An arginine on a helix of molybdopterin adenylyltransferase, our target, stands out in this site: the binder meets it with aromatic rings, a salt bridge and a hydrogen bond to its backbone. That binder is an 83-residue miniprotein, which lays its helices against the target's helices and pairs a strand with the target's strand. Every structure and every effect on binding here is computed, and none is measured.

Here is the target: MVTSHVVTASDRPSAGRAEDRSGPLLAEWLAGRGHTVERVVVPDGEPVAQAVRRAVEAGAELVLTTGGTGVTPRDRTPEVVAPLLCVEIPGIIEQVRAVGAAKGVAGAPLTRGVAGLVEGEHGRTVVITLPGSTGGVRDAIGVLDPLLDHLLDQVRGGDH

And here is the starting binder: RLTPEEAERLYAEFDRLFEEFWRIYEENPPETGPRKERREDVGDEEEEVYVESYGPSPPETRRAFHRWLRFQEEMHRLFEASQ

Structure prediction before any mutation:
């Protein structure tokens, strides 16, 4: 059983819950894969890093964040999450951008997500920061769905 | 090889299946655990942090989601074939 957290970065957590389609979409996808999922809505900035650290401490194997990856002044998710990574996996984010660019999404090059591993007492946690838009999340699901089991197996030290 | 018209129809169907899923999801939301709110200081303001556990969706919602996801997989295959 995989335990996963979905973290939404929003200026107003209560408003983000009401207006956020991206967090619930990620949670539905992961729950459909059989993960135990916790959904968290936090303010932009350092609270995102705190939510990631809490998920790691809780023994989560996967954390997906949504929001805060653009270029506006409040978009700080990459800056607060990147320092937590002991291993970077840049190809995941690169592929998500490539899918968006191939669809002609003009803003695809502007997204600044990061992906990697965070070390914790229970092992390493995969952390991937995703765009806040529903379109970006749909692209990310398409990229991640075929490789997620293999990634989690590798992180666990699997011999496949 | 996809023509522009074929690609447009695929994207339209992709969006239609997603909106169908979303409508069903909103009408039949999954069970969630107790909502927890925390107050955290962020600069000059206290901000609420919202946490909930996410339970399984009803079968109809799951089927709608899978129809959308499978269609996305088909689109991926068609785009790869067009290289």
């Amino acid at each position: 059983m995989v335990t996963s957290h979905v973290v939404t970065a929003s200026d107003r957590p209560s408003a983000g819950r009401a207006e956020d389609r991206s967090g619930p979409l990620l949670a539905e996808w992961l729950a459909g894969r059989g993960h135990t999922v916790e959904r968290v809505v936090v303010p932009d900035g350092e609270p995102v890093a705190q939510a990631v650290r809490r998920a790691v401490e809780a023994g989560a194997e996967l954390v997906l964040t949504t929001g805060g990856t653009g270029v506006t002044p409040r978009d700080r998710t990459p800056e607060v999450v990147a320092p937590l990574l002991c291993v970077e996996i840049p190809g995941i984010i690169e592929q998500v951008r490539a899918v968006g660019a191939a669809k002609g999404v003009a803003g695809a090059p502007l997204t600044r997500g990061v992906a990697g591993l965070v070390e914790g007492e229970h092992g390493r946690t995969v952390v991937i920061t995703l765009p806040g838009s529903t379109g970006g999340v749909r692209d990310a699901i398409g990229v991640l769905d075929p490789l997620l089991d293999h990634l989690l197996d590798q992180v666990r030290g699997g011999d496949h | 090889r996809l023509t522009p018209e074929e690609a447009e129809r695929l994207y339209a169907e992709f969006d239609r299946l997603f909106e169908e899923f979303w409508r069903i999801y909103e009408e039949n939301p999954p069970e969630t655990g107790p909502r927890k709110e925390r107050r955290e200081d962020v600069g000059d303001e206290e901000e609420e942090v919202y946490v909930e556990s996410y339970g399984p969706s009803p079968p109809e919602t799951r089927r709608a989601f899978h129809r959308w996801l499978r269609f996305q997989e088909e689109m991926h295959r068609l785009f790869e074939a067009s290289q």

We compare each mutant with its parent, the best design up to that point.

## W22D

We begin in the binder's first helix with W22D, which is predicted to impair binding. The tryptophan lies against target R21, and with aspartate the binder has no reliably modelled position. An acid beside an arginine sounds attractive, but it probably cannot replace a broad ring resting on that long side chain. We keep W22.

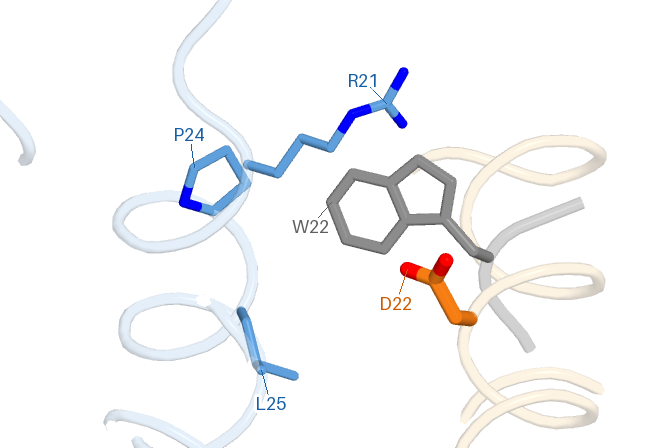
W22D beside target R21, P24 and L25, with the old side chain gray, the new one orange and the target's residues blue. Throughout, dashed lines are the polar contacts of just the one model drawn; only those that persist from model to model count as bonds in the text.

## Y54V

With Y54V, in the loop after the binder's second strand, the modelled interaction gets much stronger. Tyrosine touches target A27, E28, A31 and V37, and hydrogen-bonds to E28. Valine sits against A27, V37 and R39 and preserves the backbone hydrogen bond with V37, while binder V42 picks up target E46.

A branched side chain may suit the end of the paired strand, though the contacts alone don't explain so large a gain. This mutant becomes the parent.

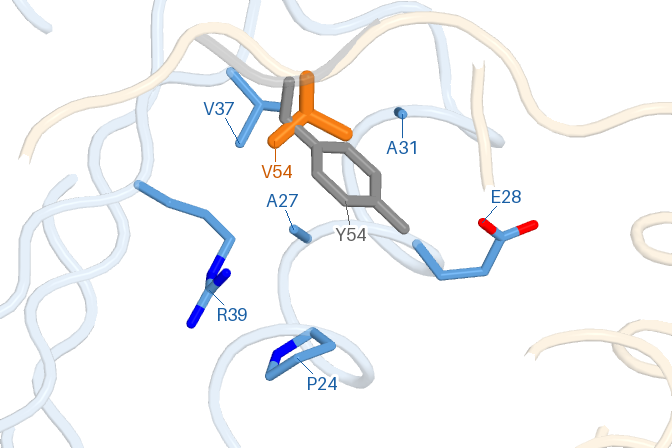
Y54V among target P24, A27, E28, A31, V37 and R39.

## V54A

At the same position, V54A scores far below the parent. Alanine retains the backbone hydrogen bond and still touches target V37 and R39, but no longer reaches A27. Covering that small nonpolar residue probably matters, although tyrosine shows that reaching it is not enough. Valine stays.

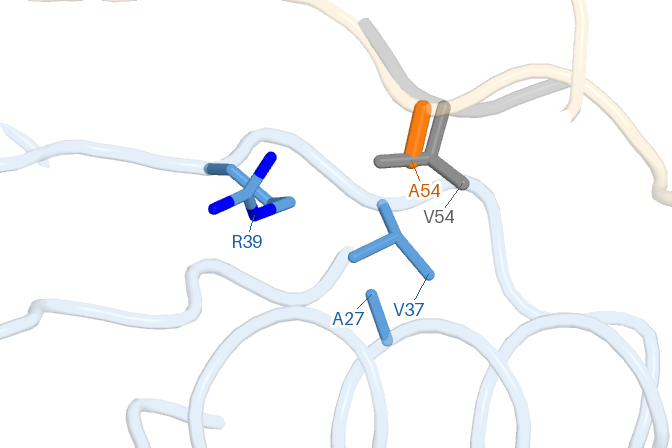
V54A with target A27, V37 and R39.

## Y11L

Back in the first helix, Y11L is predicted to improve binding. Both side chains rest against target K103, so the visible difference lies elsewhere: binder H76 now touches target V99 and hydrogen-bonds to K103. Perhaps leucine covers the lysine's hydrocarbon stem while letting the binder's second helix settle closer. We carry L11 forward.

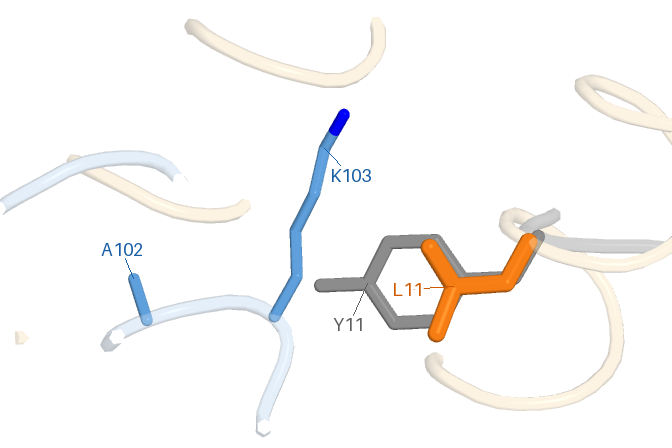
Y11L next to target A102 and K103.

## E73Q

E73Q, in the second helix, leaves predicted binding essentially unchanged. The glutamate sits near target D145, one negative charge beside another, and glutamine turns that pairing into a hydrogen bond. The chemistry looks tidier, but water may already screen the repulsion. The parent keeps E73.

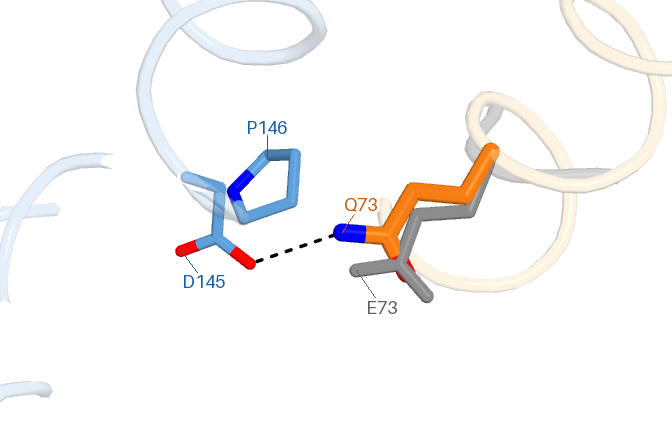
E73Q near target D145 and P146.

## F14A

The F14A mutant, altered in the first helix, is predicted to bind better. Phenylalanine leans on target R138, whereas alanine hydrogen-bonds to that arginine through its own backbone.

The second helix adjusts too. Binder L69 gains target I141, binder E73 comes against D145, and binder Q72 moves its hydrogen bond from the R138 backbone to D139, while binder H76 loses its bond to K103. Removing the ring plausibly leaves room for a closer fit around the arginine. A14 joins the parent.

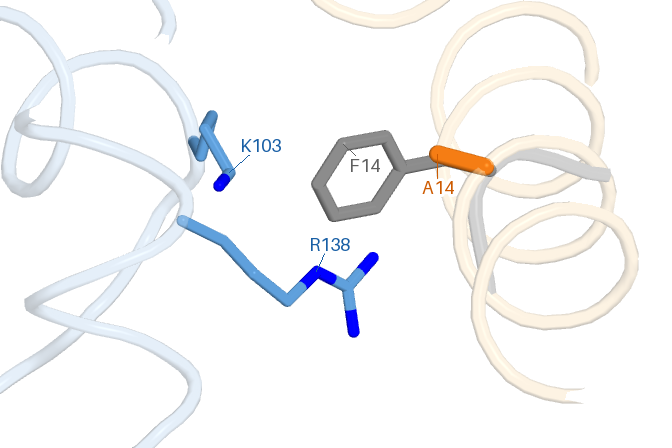
F14A with target K103 and R138.

## E73Q with A14 in place

On this parent, E73Q scores about level. Glutamine replaces the like-charge contact with a hydrogen bond to target D145 and also touches G142. Meanwhile binder H76 leaves G142 and bonds to target D139. These exchanges may simply balance out, and the mutation is not kept.

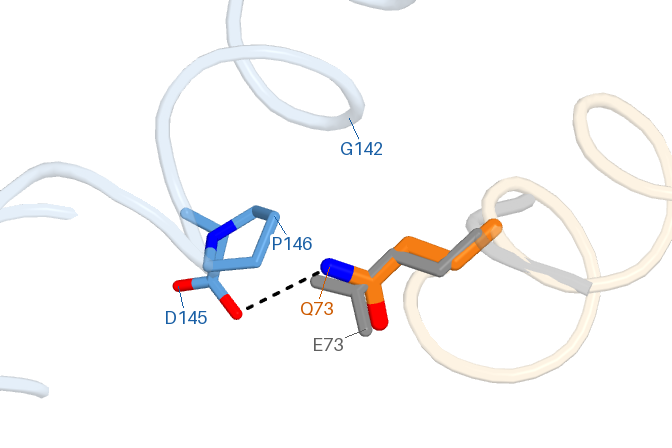
E73Q alongside target G142, D145 and P146.

## E52Y

In the second strand, E52Y makes little difference to the modelled interaction. Glutamate forms a salt bridge with target R39, and tyrosine instead lies along that arginine and hydrogen-bonds to it. Next door, binder S53 loses its bond to target E38. The backbone pairing with R39 survives, which may be why either side chain serves. We stay with E52.

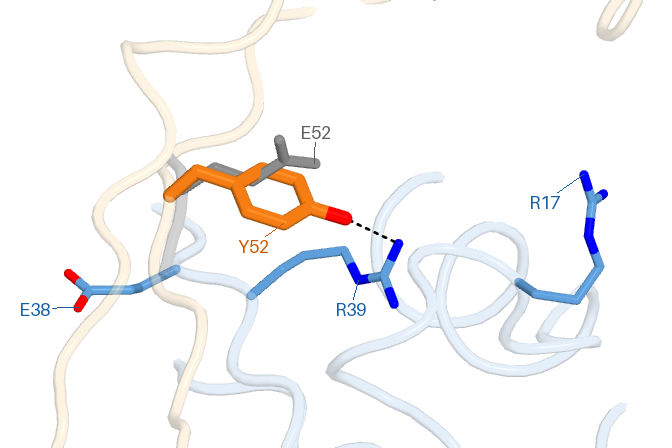
E52Y beside target R17, E38 and R39.

## E47L

E47L, earlier in that strand, is predicted to bind far worse. The glutamate rests on target P43, but the leucine mutant cannot be placed on the target with confidence. A nonpolar side chain seems reasonable beside a proline, and without trustworthy new contacts the cause remains open. The parent stands.

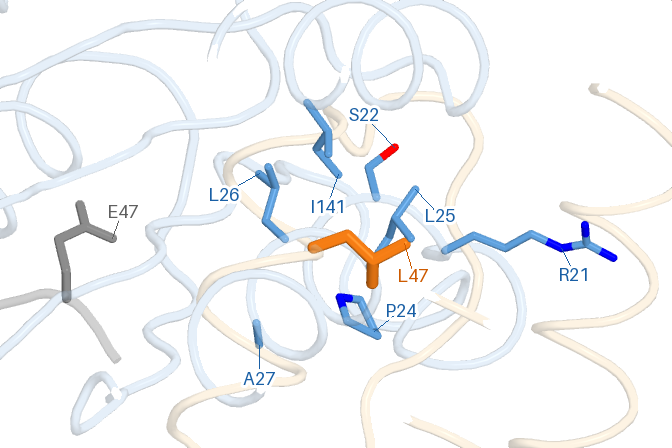
The E47L mutant laid onto the parent's pose, with target R21, S22, P24, L25, L26, A27 and I141 drawn.

## R35D

Reversing a charge in a binder loop with R35D has no clear effect on predicted binding. The arginine only grazes target R17, and aspartate finds no lasting partner. Binder Y50 gains R17, while binder S53 and V54 lose their contacts with target E38 and R39, respectively. Position 35 seems too peripheral for its charge to count, so we leave it alone.

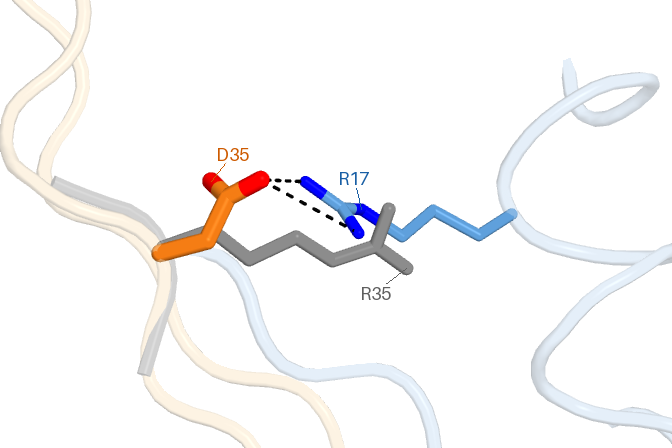
R35D and target R17.

## V54H

V54H scores about the same as the parent. Histidine holds on to target A27 and V37, including the backbone bond, and trades R39 for contact and a hydrogen bond with E28. Elsewhere, binder Y50 gains target R17 and binder R62 loses target G32. A polar ring can apparently cover this patch about as well as valine, which we retain.

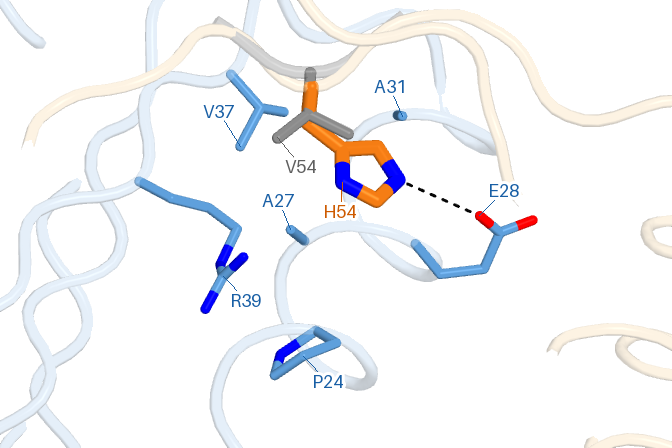
V54H among target P24, A27, E28, A31, V37 and R39.

## E47V

With E47V, the modelled interaction gets stronger. Where glutamate touches only target P43, valine meets both P43 and P47, although binder R62 loses target G32. Proline rings offer nonpolar surface, but leucine shows that hydrophobicity alone won't do. Valine is shorter and branches near the backbone, which probably suits both the strand and the space available. This is our new parent.

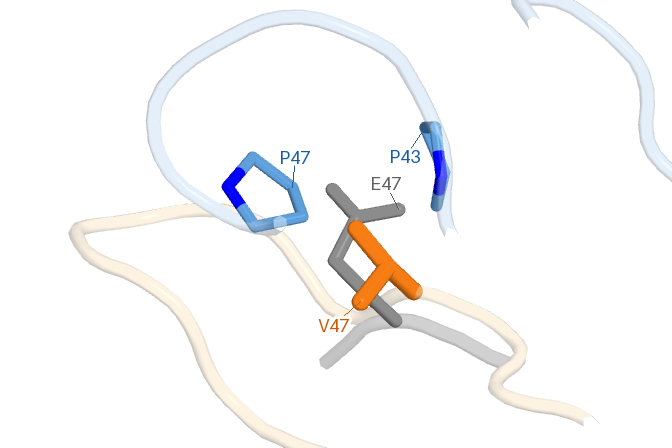
E47V against target P43 and P47.

## E48Y

One residue along, E48Y is predicted to bind about as well as the parent. Glutamate merely brushes target V41, V42 and P43, and tyrosine does no more than skim V41 and P43. Neighbouring side chains in a strand point opposite ways, so this one probably faces away from the prolines that binder V47 covers. E48 remains.

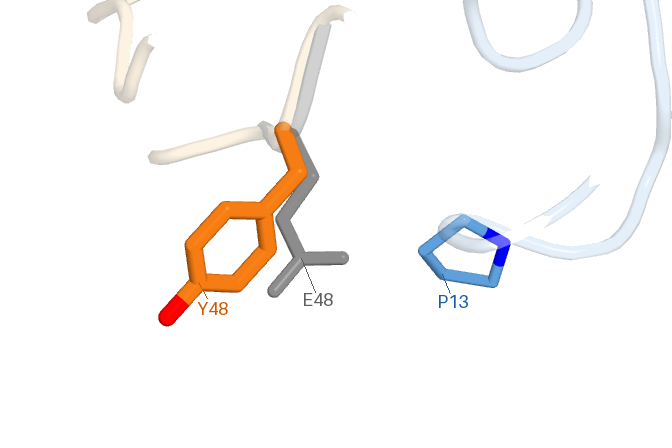
E48Y with target P13.

## Q72M

In the second helix, Q72M leaves the modelled interaction much as it was. Glutamine's hydrogen bond to target D139 gives way to methionine lying against R138, and binder A14 loses its backbone bond to that arginine. The added packing may just repay the lost polar contacts. We keep glutamine.

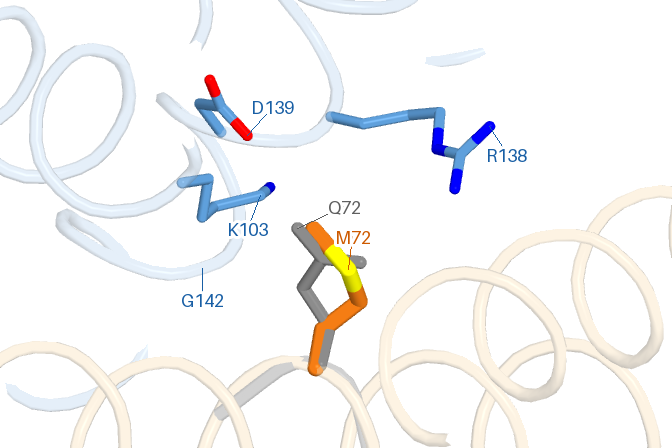
Q72M near target K103, R138, D139 and G142.

## V54W

V54W scores neither clearly above nor clearly below the parent. Tryptophan preserves valine's contacts, extends to target R17 and P24, and hydrogen-bonds to E28. Binder R35 gains a bond to the backbone of target P13, but binder F21 comes off target L25. Wider coverage here may be offset by poorer helix packing, and valine is retained.

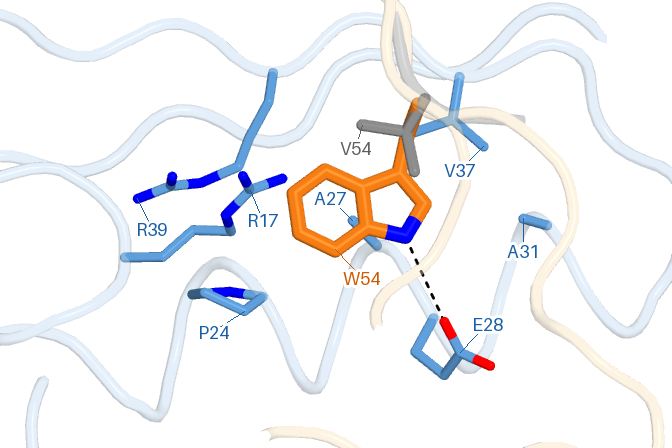
V54W among target R17, P24, A27, E28, A31, V37 and R39.

## What the target asks of a binder

The best design overall carries Y11L, F14A, E47V and Y54V. It is predicted to bind far better than the start, with a confidently modelled interface.

Its sequence is: RLTPEEAERLLAEADRLFEEFWRIYEENPPETGPRKERREDVGDEEVEVYVESVGPSPPETRRAFHRWLRFQEEMHRLFEASQ

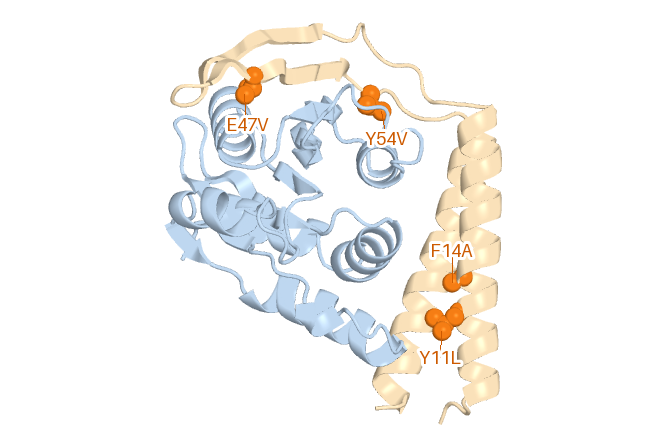
The whole final complex, with the target pale blue, the binder pale orange and the side chains that differ from the start as orange spheres.

Along the binder's helices, the predictions favor leucine at 11 against target K103, a small residue at 14 beside target R138, and tryptophan over aspartate at 22 against target R21. Binder F18, F21 and F65 cover target L25, and binder D15 and E19 form salt bridges with R138 and R21, though no mutant tests those positions.

Along the strand, the modelled interface pairs the backbones of binder 50, 52 and 54 with target V41, R39 and V37. The predictions favor valine at 47 against the target's prolines, and valine at 54 over A27 and V37, with histidine or tryptophan about as good there. They are largely indifferent to the mutations tried at binder 35, 48, 52, 72 and 73. What they advise against is aspartate at 22, leucine at 47, and alanine or tyrosine at 54.